# Shaping a minibinder against a DUF985 protein

A phenylalanine projects from a helix of the target, a DUF985 domain-containing protein from Jatrophihabitans, and offers its ring to a 72-residue helical minibinder. All structures and binding effects described here are computed predictions, not measurements.

Target sequence: MTTLDPRALGMQPHPEGGWYRETWRHEATVETPAGTRPLATCVAFLLEPGQHSAWHRVRSPELWLWQGGGALLLTVGGTADAPVAGAEVRLDVGGQHLVQGEEWQTARPAGAEAVLVACVVSPGFDFADFSLAPA

Starting binder sequence: QEQGLRELEYILRFMGDNQSPDEREQLKRFLRAKFGDRAAALERALDRYEPTVGSEELFRELRAVFDEVFGQ

A model of the two together, with the target as the first chain:
Amino acid sequence: MTTLDPRALGMQPHPEGGWYRETWRHEATVETPAGTRPLATCVAFLLEPGQHSAWHRVRSPELWLWQGGGALLLTVGGTADAPVAGAEVRLDVGGQHLVQGEEWQTARPAGAEAVLVACVVSPGFDFADFSLAPA
Amino acid sequence: QEQGLRELEYILRFMGDNQSPDEREQLKRFLRAKFGDRAAALERALDRYEPTVGSEELFRELRAVFDEVFGQ
């Protein structure tokens, strides 16, 4: 099993834990109802044991692609104004899952190993398209 | 407006210190999307701070401006 080293991967630390790096931003753009966006973006994202992504949604579809480490548990939560936990998808070797635009999502490592994923968003990611679940 | 502040804090923690010019532009687009007419005051406050300011300190400063603008 390969030991994951986020610094060797050129990743930036996240204050709440985890690591990320944008690995691709398409130079061409597309017009969306929310404004101009890159055709696609990709980030590498590493979650350490005990960390999780909060329930959030993004206007564009997001493809999660397992890259290494332990398994990831990705839970989708529908497209209503607040998430209602639905299907839970386990991602490991060869695994990927497409989260629909506006679909709530949350993720965490399944066990005691850190997890590395790639996340592709198309049209490309912009924080103006990002929402957290209501309190 | 309180939901937008929670989202702002999360985003600043995600971006961390040393925000790139692109990240700063995304933050402004976020502010405009969430706070509408009042985003300009927050954008001006953001421009007063170097990207190297810690995300917690930056959030505290932006929260203070928010409270002033939305507390009227």

That ring belongs to target Phe127, and the binder surrounds it with Ile11, Phe14 and Met15 from helix 1 and Gln26 and Phe30 from helix 2. Binder Gln3, Arg6, Glu7 and Tyr10 lie along the target's C-terminal stretch, while binder Arg13, Asp22 and Arg29 form salt bridges with target Glu16, Arg25 and Asp126, respectively.

Each step makes several substitutions in the working design, the best binder so far, and is compared with it.

## Step 1

Is the F14Y/E23I/F30L variant a poorer binder than the starting design? Yes, it is predicted to be far poorer.

Binder Phe14 normally rests against target His14, Tyr20 and Phe127, binder Phe30 also meets Phe127, and binder Glu23 has no lasting partner. The variant cannot be placed reliably, but adding a hydroxyl and removing a ring may disturb this aromatic cluster.

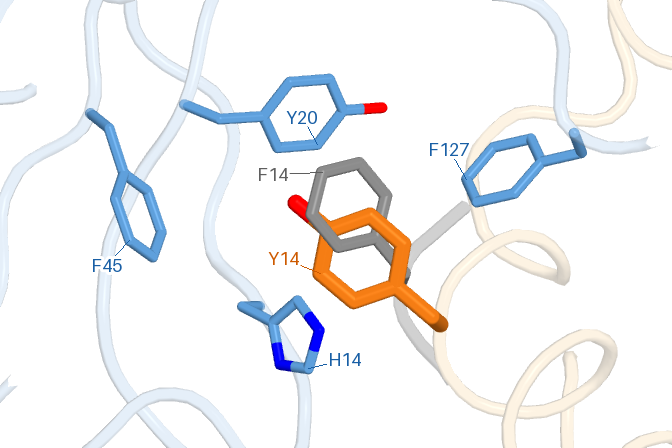
F14Y overlaid on the earlier pose near target His14, Tyr20 and Phe127, with the old side chain gray, the new one orange and the target's residues blue. Only one of the repeated predictions is pictured each time, with dashes for its possible hydrogen bonds; the text follows the consensus of the predictions, so the two can differ.

## Step 2

Is I11H/E23Q/F30N better, worse or the same for binding? Much worse, by prediction.

Binder His11 keeps target Phe127 but loses the Phe130 contact that isoleucine makes. Binder Asn30 meets target Phe127 and Ala128, and binder Gln23 holds nothing steadily. Binder Met15 also leaves Phe127, and the Asp22 salt bridge opens. Polar side chains probably make poor covers for the target's oily rings.

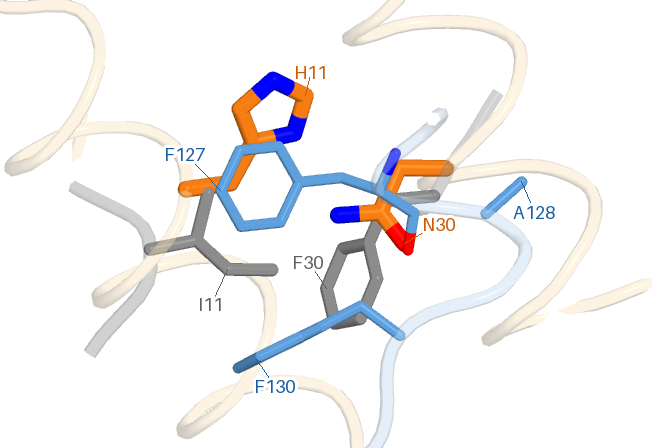
F30N and I11H beside target Phe127, Ala128 and Phe130.

## Step 3

What does R13K/E23L/R29H/F30V do to binding? It sharply weakens predicted binding.

Binder Lys13 lacks the salt bridge to target Glu16, and binder His29 offers target Asp126 a hydrogen bond in place of another. Binder Val30 still reaches target Phe127, but binder Gln26 loses its hydrogen bond to that residue's backbone and Asp22 loses its bridge. The cost may be spread across these polar links.

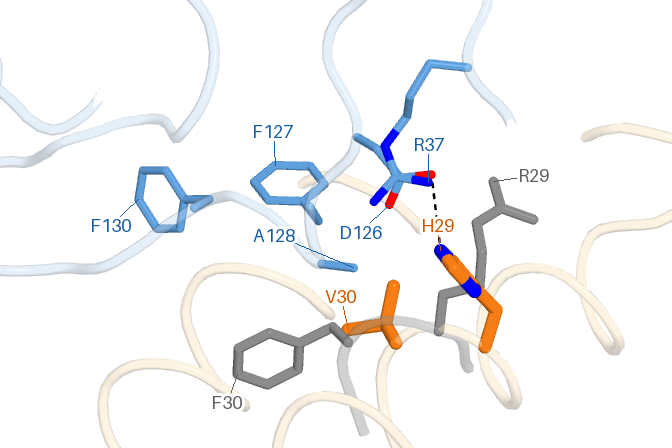
R29H and F30V with target Arg37, Asp126, Phe127 and Ala128.

## Step 4

Does I11V/L12V/F66H bring a gain in affinity? No, computed affinity is about the same, and the starting design stays.

Though one carbon smaller than isoleucine, binder Val11 still touches both target Phe127 and Phe130. Binder positions 12 and 66 have no regular target contact. Binder Ala33 gains target Ala128, while the Asp22 salt bridge disappears, suggesting that it is dispensable.

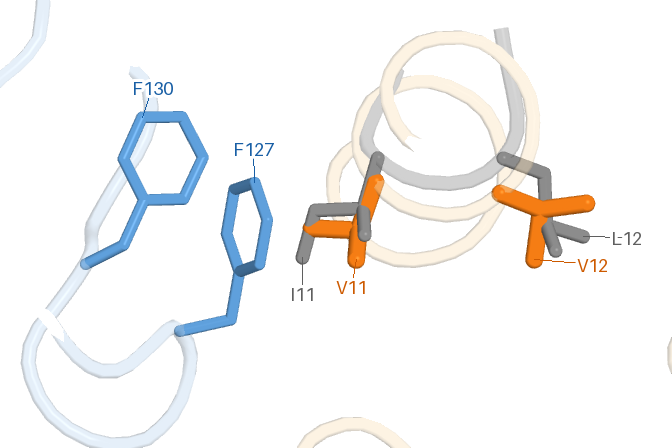
I11V and L12V, shown with target Phe127 and Phe130.

## Step 5

Does R13W/F14Y/R29Y make a poorer binder than the working design? Yes, a far poorer one is expected.

Bulky neutral rings replace the binder arginines that pair with target Glu16 and Asp126, and a hydroxyl again enters the aromatic cluster. Either lost charge or crowding could be responsible, but no trustworthy pose emerges to distinguish them.

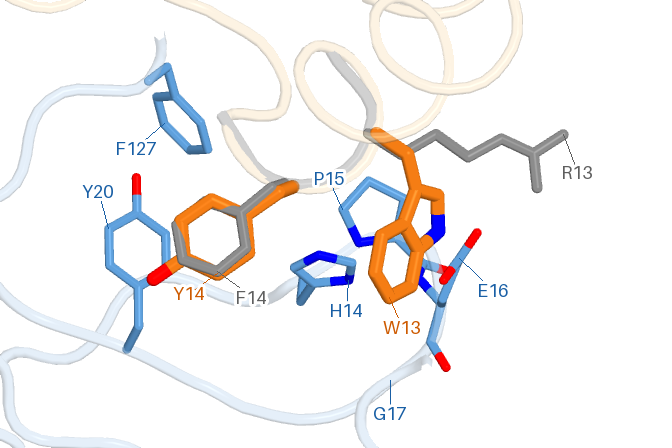
F14Y and R13W laid onto the earlier pose, near target His14, Pro15, Glu16 and Tyr20.

## Step 6

Is E23Q/E25A/E50P better, worse or the same for binding? Better, in the prediction, so all three substitutions enter the working design.

In helix 2, binder Gln23 hydrogen-bonds to target Tyr20, where glutamate has no steady partner. Binder Ala25 and Pro50 stay off the target, although alanine favors helices and proline can stiffen a loop. The new bond may help, but E23Q does not form it in step 2, so the credit stays with the group.

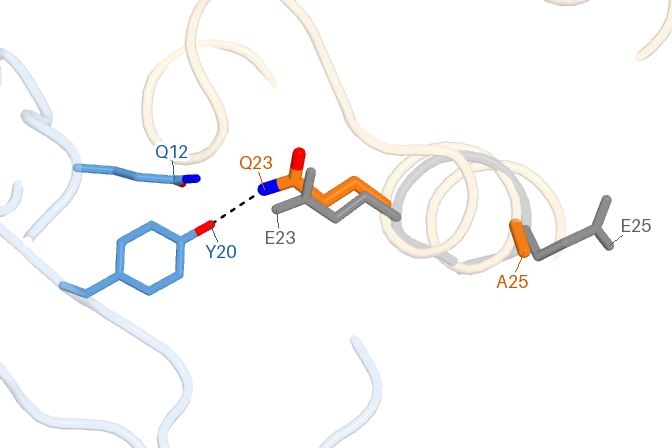
E23Q and E25A, shown with target Gln12 and Tyr20.

## Step 7

What does I11F/R13W/Q26Y/F30W do to binding? Modelled binding weakens greatly.

Binder positions 11, 26 and 30 already touch target Phe127, so enlarging all three plausibly overfills the space around it. R13W also removes the charge facing target Glu16. The variant's placement is too uncertain to confirm either explanation.

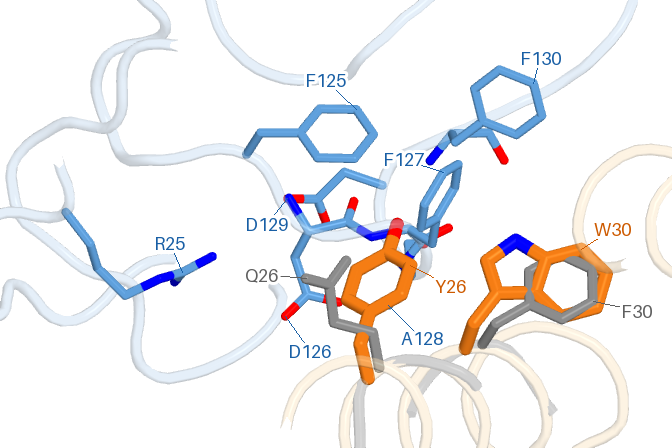
Q26Y and F30W on the earlier pose, around target Asp126, Phe127 and Phe130.

## Step 8

Is I11V/R13K/F14L/D22H a gain-of-affinity combination? No, it reduces predicted affinity.

Binder Val11 and Leu14 preserve the nonpolar contacts, and Leu14 adds target Pro15. However, binder Lys13 loses the bridge to target Glu16, and binder His22 meets target Arg25 with a hydrogen bond instead of a salt bridge. Binder Gln26 also releases the backbone of target Phe127, so the polar losses seem the likelier cause.

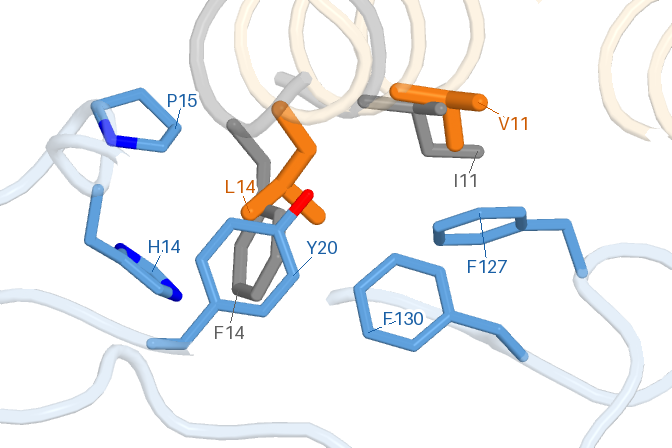
F14L and I11V against target His14, Pro15, Tyr20, Phe127 and Phe130.

## Step 9

Is the R6M/E7L/M15F variant a poorer binder? Yes, it is computed to be much poorer.

Binder Arg6 and Glu7 hydrogen-bond to the backbone of target Ala133 and Leu132, a job that methionine and leucine side chains cannot take over. M15F also puts a rigid ring where a flexible chain meets target Phe127. Both changes may explain why no convincing complex appears.

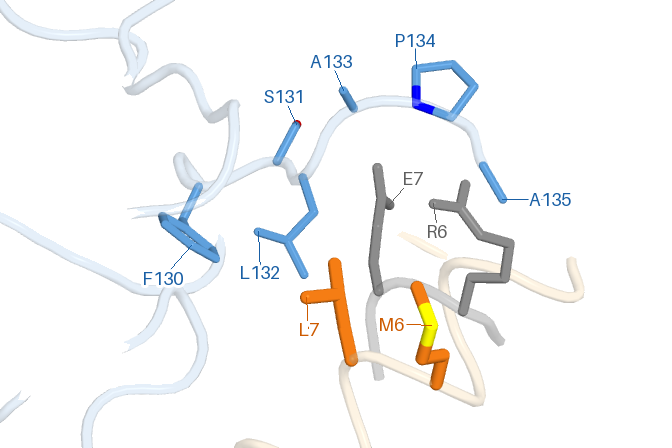
E7L and R6M with the target stretch from Phe130 to Ala135.

## Step 10

Does I11V/F14M/S20T/V53I bind better, worse or the same? It is predicted to bind better, and it becomes the working design.

Binder Met14 keeps target His14, Tyr20 and Phe127 and adds Pro15, while its backbone hydrogen bond switches from His14 to Tyr20. Binder Tyr10 also gains target Pro15, and Val11 holds both target phenylalanines. Flexible methionine may fit this surface more closely than a ring, though the binder's loop residues Thr20 and Ile53 could contribute without touching the target.

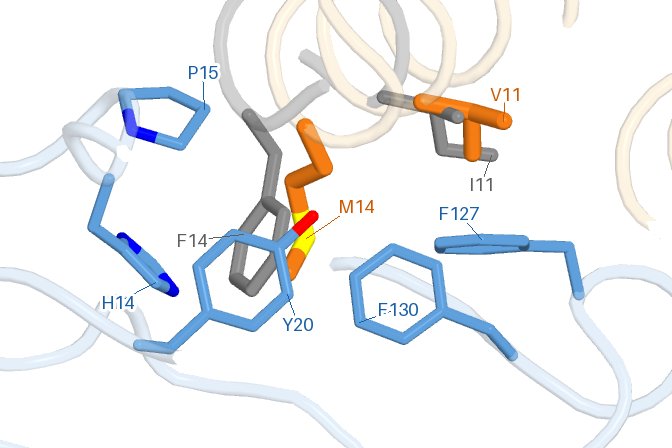
F14M and I11V among target His14, Pro15, Tyr20, Phe127 and Phe130.

## Step 11

How does V11Q/M14I/A33L/K34Y affect binding? It severely weakens computed binding.

The pose is unreliable, leaving several suspects. Binder Gln11 brings an amide to a nonpolar patch, Ile14 branches close to the backbone where methionine is slender, and Leu33 adds bulk near target Ala128. K34Y removes a lysine that now hydrogen-bonds to target Ser131 and the Phe130 backbone.

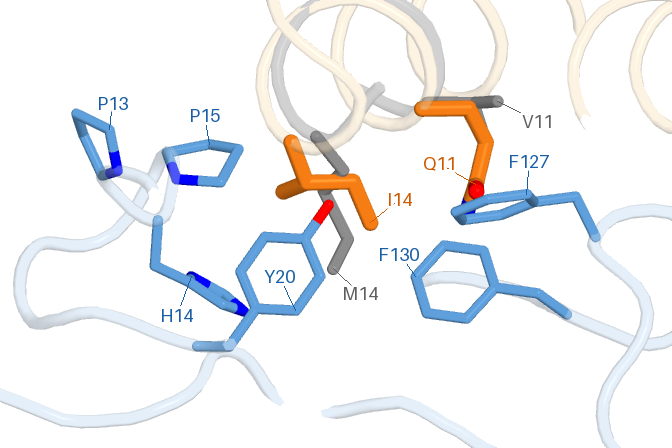
M14I and V11Q overlaid on the earlier pose, with target His14, Tyr20, Phe127 and Phe130.

## Step 12

Does R6I/Q26E/F30W raise affinity? No, predicted affinity falls steeply.

No dependable pose results, so the old contacts must guide us. R6I removes the side chain bonded to the backbone of target Ala133. Binder Glu26 would put a negative charge beside target Asp126, and binder Trp30 may be too large for its place against target Phe127.

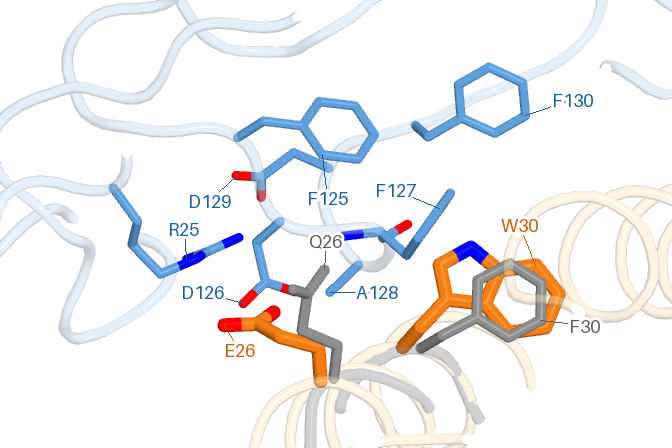
Q26E and F30W on the earlier pose, near target Arg25, Asp126 and Phe127.

## Step 13

Is Q3N/R13I/F30N a poorer binder than the working design? Yes, by a wide predicted margin.

Binder Asn3 may be too short to bond to the backbone of target Leu132 as glutamine does. R13I alters a contact with target Pro15, and F30N again takes an aromatic partner from target Phe127. Where this variant would sit remains unclear.

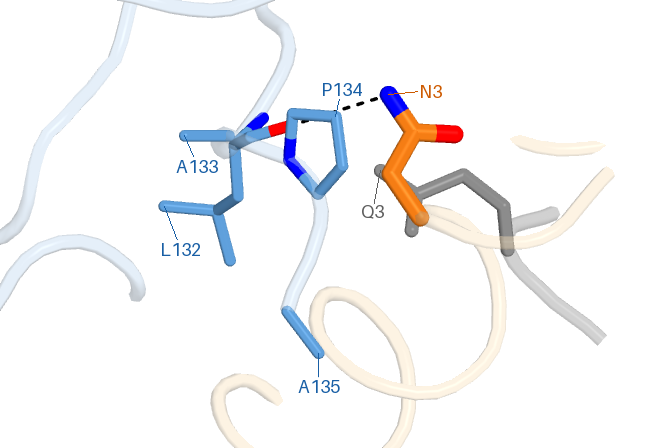
Q3N with target Leu132, Ala133, Pro134 and Ala135.

## Step 14

Is D22S/A33K/S55A better, worse or the same for binding? About the same, as modelled, so it is not carried forward.

Binder Ser22 gives up the salt bridge and only grazes target Arg25, while binder Lys33 gains a hydrogen bond to the backbone of target Ala128. Binder Met14 loses its packing against target Tyr20, and Ala55, in helix 4, stays off the interface. The gain and losses may cancel, or each may matter little.

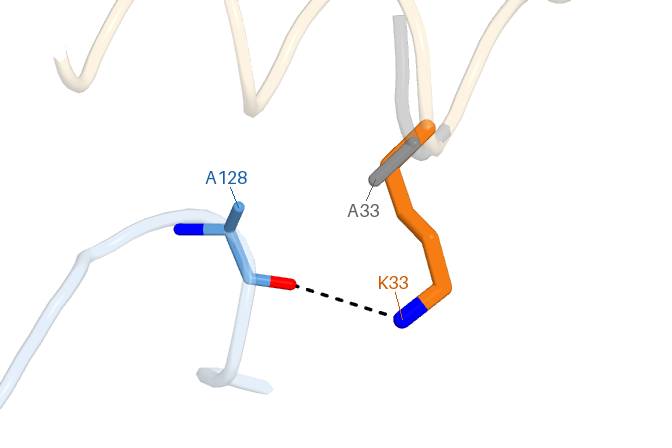
A33K beside target Ala128.

## Step 15

What does V11I/D22S/R29N/F30I do to binding? It is expected to weaken binding greatly.

Binder Ile11 and Ser22 are both tolerated in earlier designs, which points toward the other substitutions. Binder Asn29 loses the bridge to target Asp126, and binder Ile30 touches target Phe127 and Ala128 without offering a broad ring face. Binder Lys34 also lets go of target Ser131.

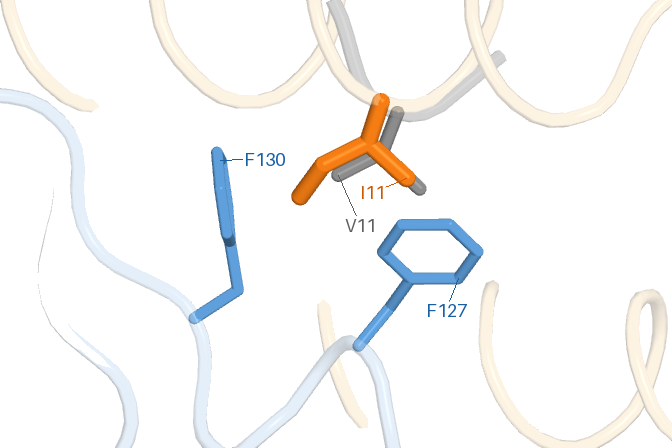
V11I against target Phe127 and Phe130.

## Step 16

Is Q3N/M14F/D22E/P50Q a gain-of-affinity combination? No, modelled affinity drops.

Binder Asn3 merely brushes the target's tail, losing the bond to Leu132. With phenylalanine back at binder position 14, both it and Tyr10 lose target Pro15. Binder Glu22 keeps the bridge to target Arg25 but approaches the like-charged Asp126. Any of these may cost affinity, as may removing the binder's loop proline.

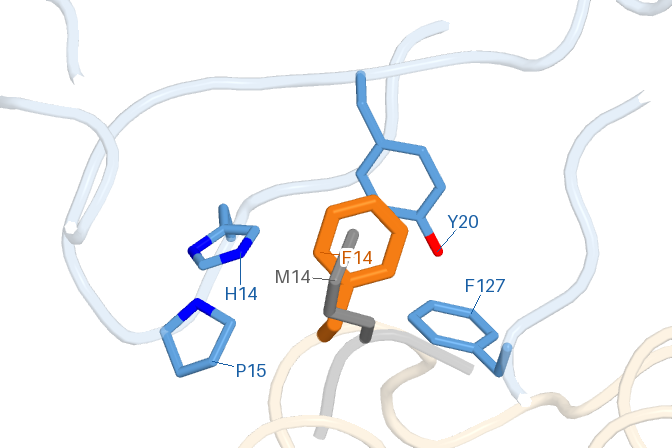
M14F with target His14, Pro15, Tyr20 and Phe127.

## Step 17

Does E7Y/Q26R/A33I make a poorer binder? Yes, the prediction is far poorer.

Binder Glu7 and Gln26 hydrogen-bond to the backbone of target Leu132 and Phe127. Such bonds demand a particular distance and direction, which larger replacements may miss, and binder Ile33 adds bulk near target Ala128. There is no credible pose in which to check this.

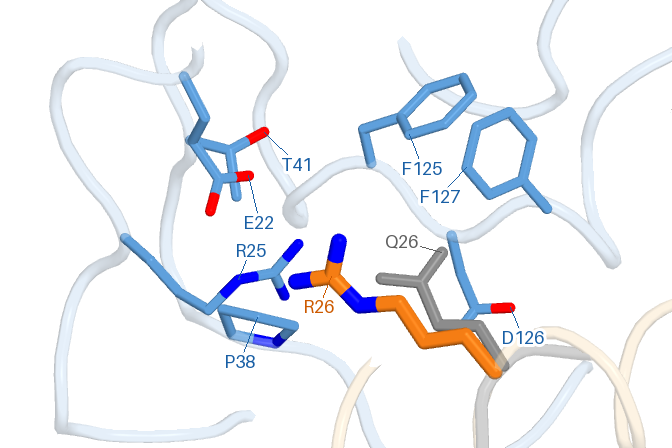
Q26R laid onto the earlier pose, near target Arg25, Phe125, Asp126 and Phe127.

## Step 18

Is Q26Y/R29S/F30I better, worse or the same for binding? It is computed to be much worse.

The binder shifts on the target. Its Tyr26 reaches target Gln12, Pro13 and Tyr20 but lacks the bond to the Phe127 backbone. Binder Ile30 still touches Phe127, while Ser29 loses target Asp126 and Glu7 loses its bond to target Leu132. The new contacts apparently cannot repay those given up.

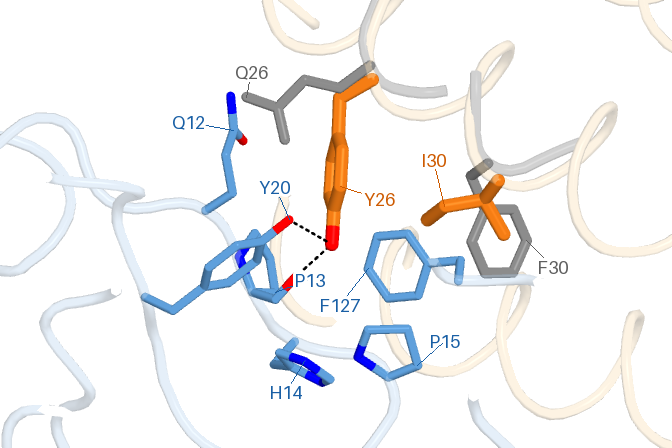
Q26Y and F30I with the old binder laid onto the new pose, near target Gln12, Pro13, Tyr20 and Phe127.

## What this target wants from a binder

The best design comes from step 10 and combines E23Q/E25A/E50P with I11V/F14M/S20T/V53I. It is predicted to bind better than the start, with a confidently modelled interface.

Final binder sequence: QEQGLRELEYVLRMMGDNQTPDQRAQLKRFLRAKFGDRAAALERALDRYPPTIGSEELFRELRAVFDEVFGQ

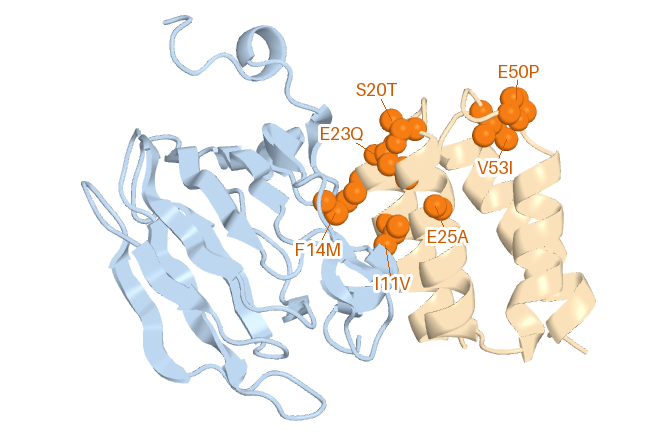
The final complex, with the target pale blue, the binder pale orange and the side chains that differ from the start as orange spheres.

The predictions favor a close-fitting nonpolar collar around target Phe127. Binder position 11 suits valine or isoleucine, either of which also reaches target Phe130. Binder position 14 does best with methionine, spanning target His14, Pro15, Tyr20 and Phe127, and binder Met15 and Phe30 complete the collar. Every variant that replaces Phe30 is predicted to bind far worse, although each carries other substitutions too.

Around this core, the predictions favor side chains that hydrogen-bond to the target's backbone: binder Gln3, Arg6, Glu7 and Lys34 along the C-terminal stretch, and Gln26 at target Phe127. They also favor keeping binder Arg29 opposite target Asp126, and binder Tyr10 and Arg13 against target Pro15. The salt bridge from binder Asp22 appears more negotiable, and the bond from binder Gln23 does not persist in the final complex.

The combinations to avoid, on these predictions, put polar groups at binder positions 11 or 30, crowd larger rings around target Phe127, or trade away the side chains that hold the target's backbone.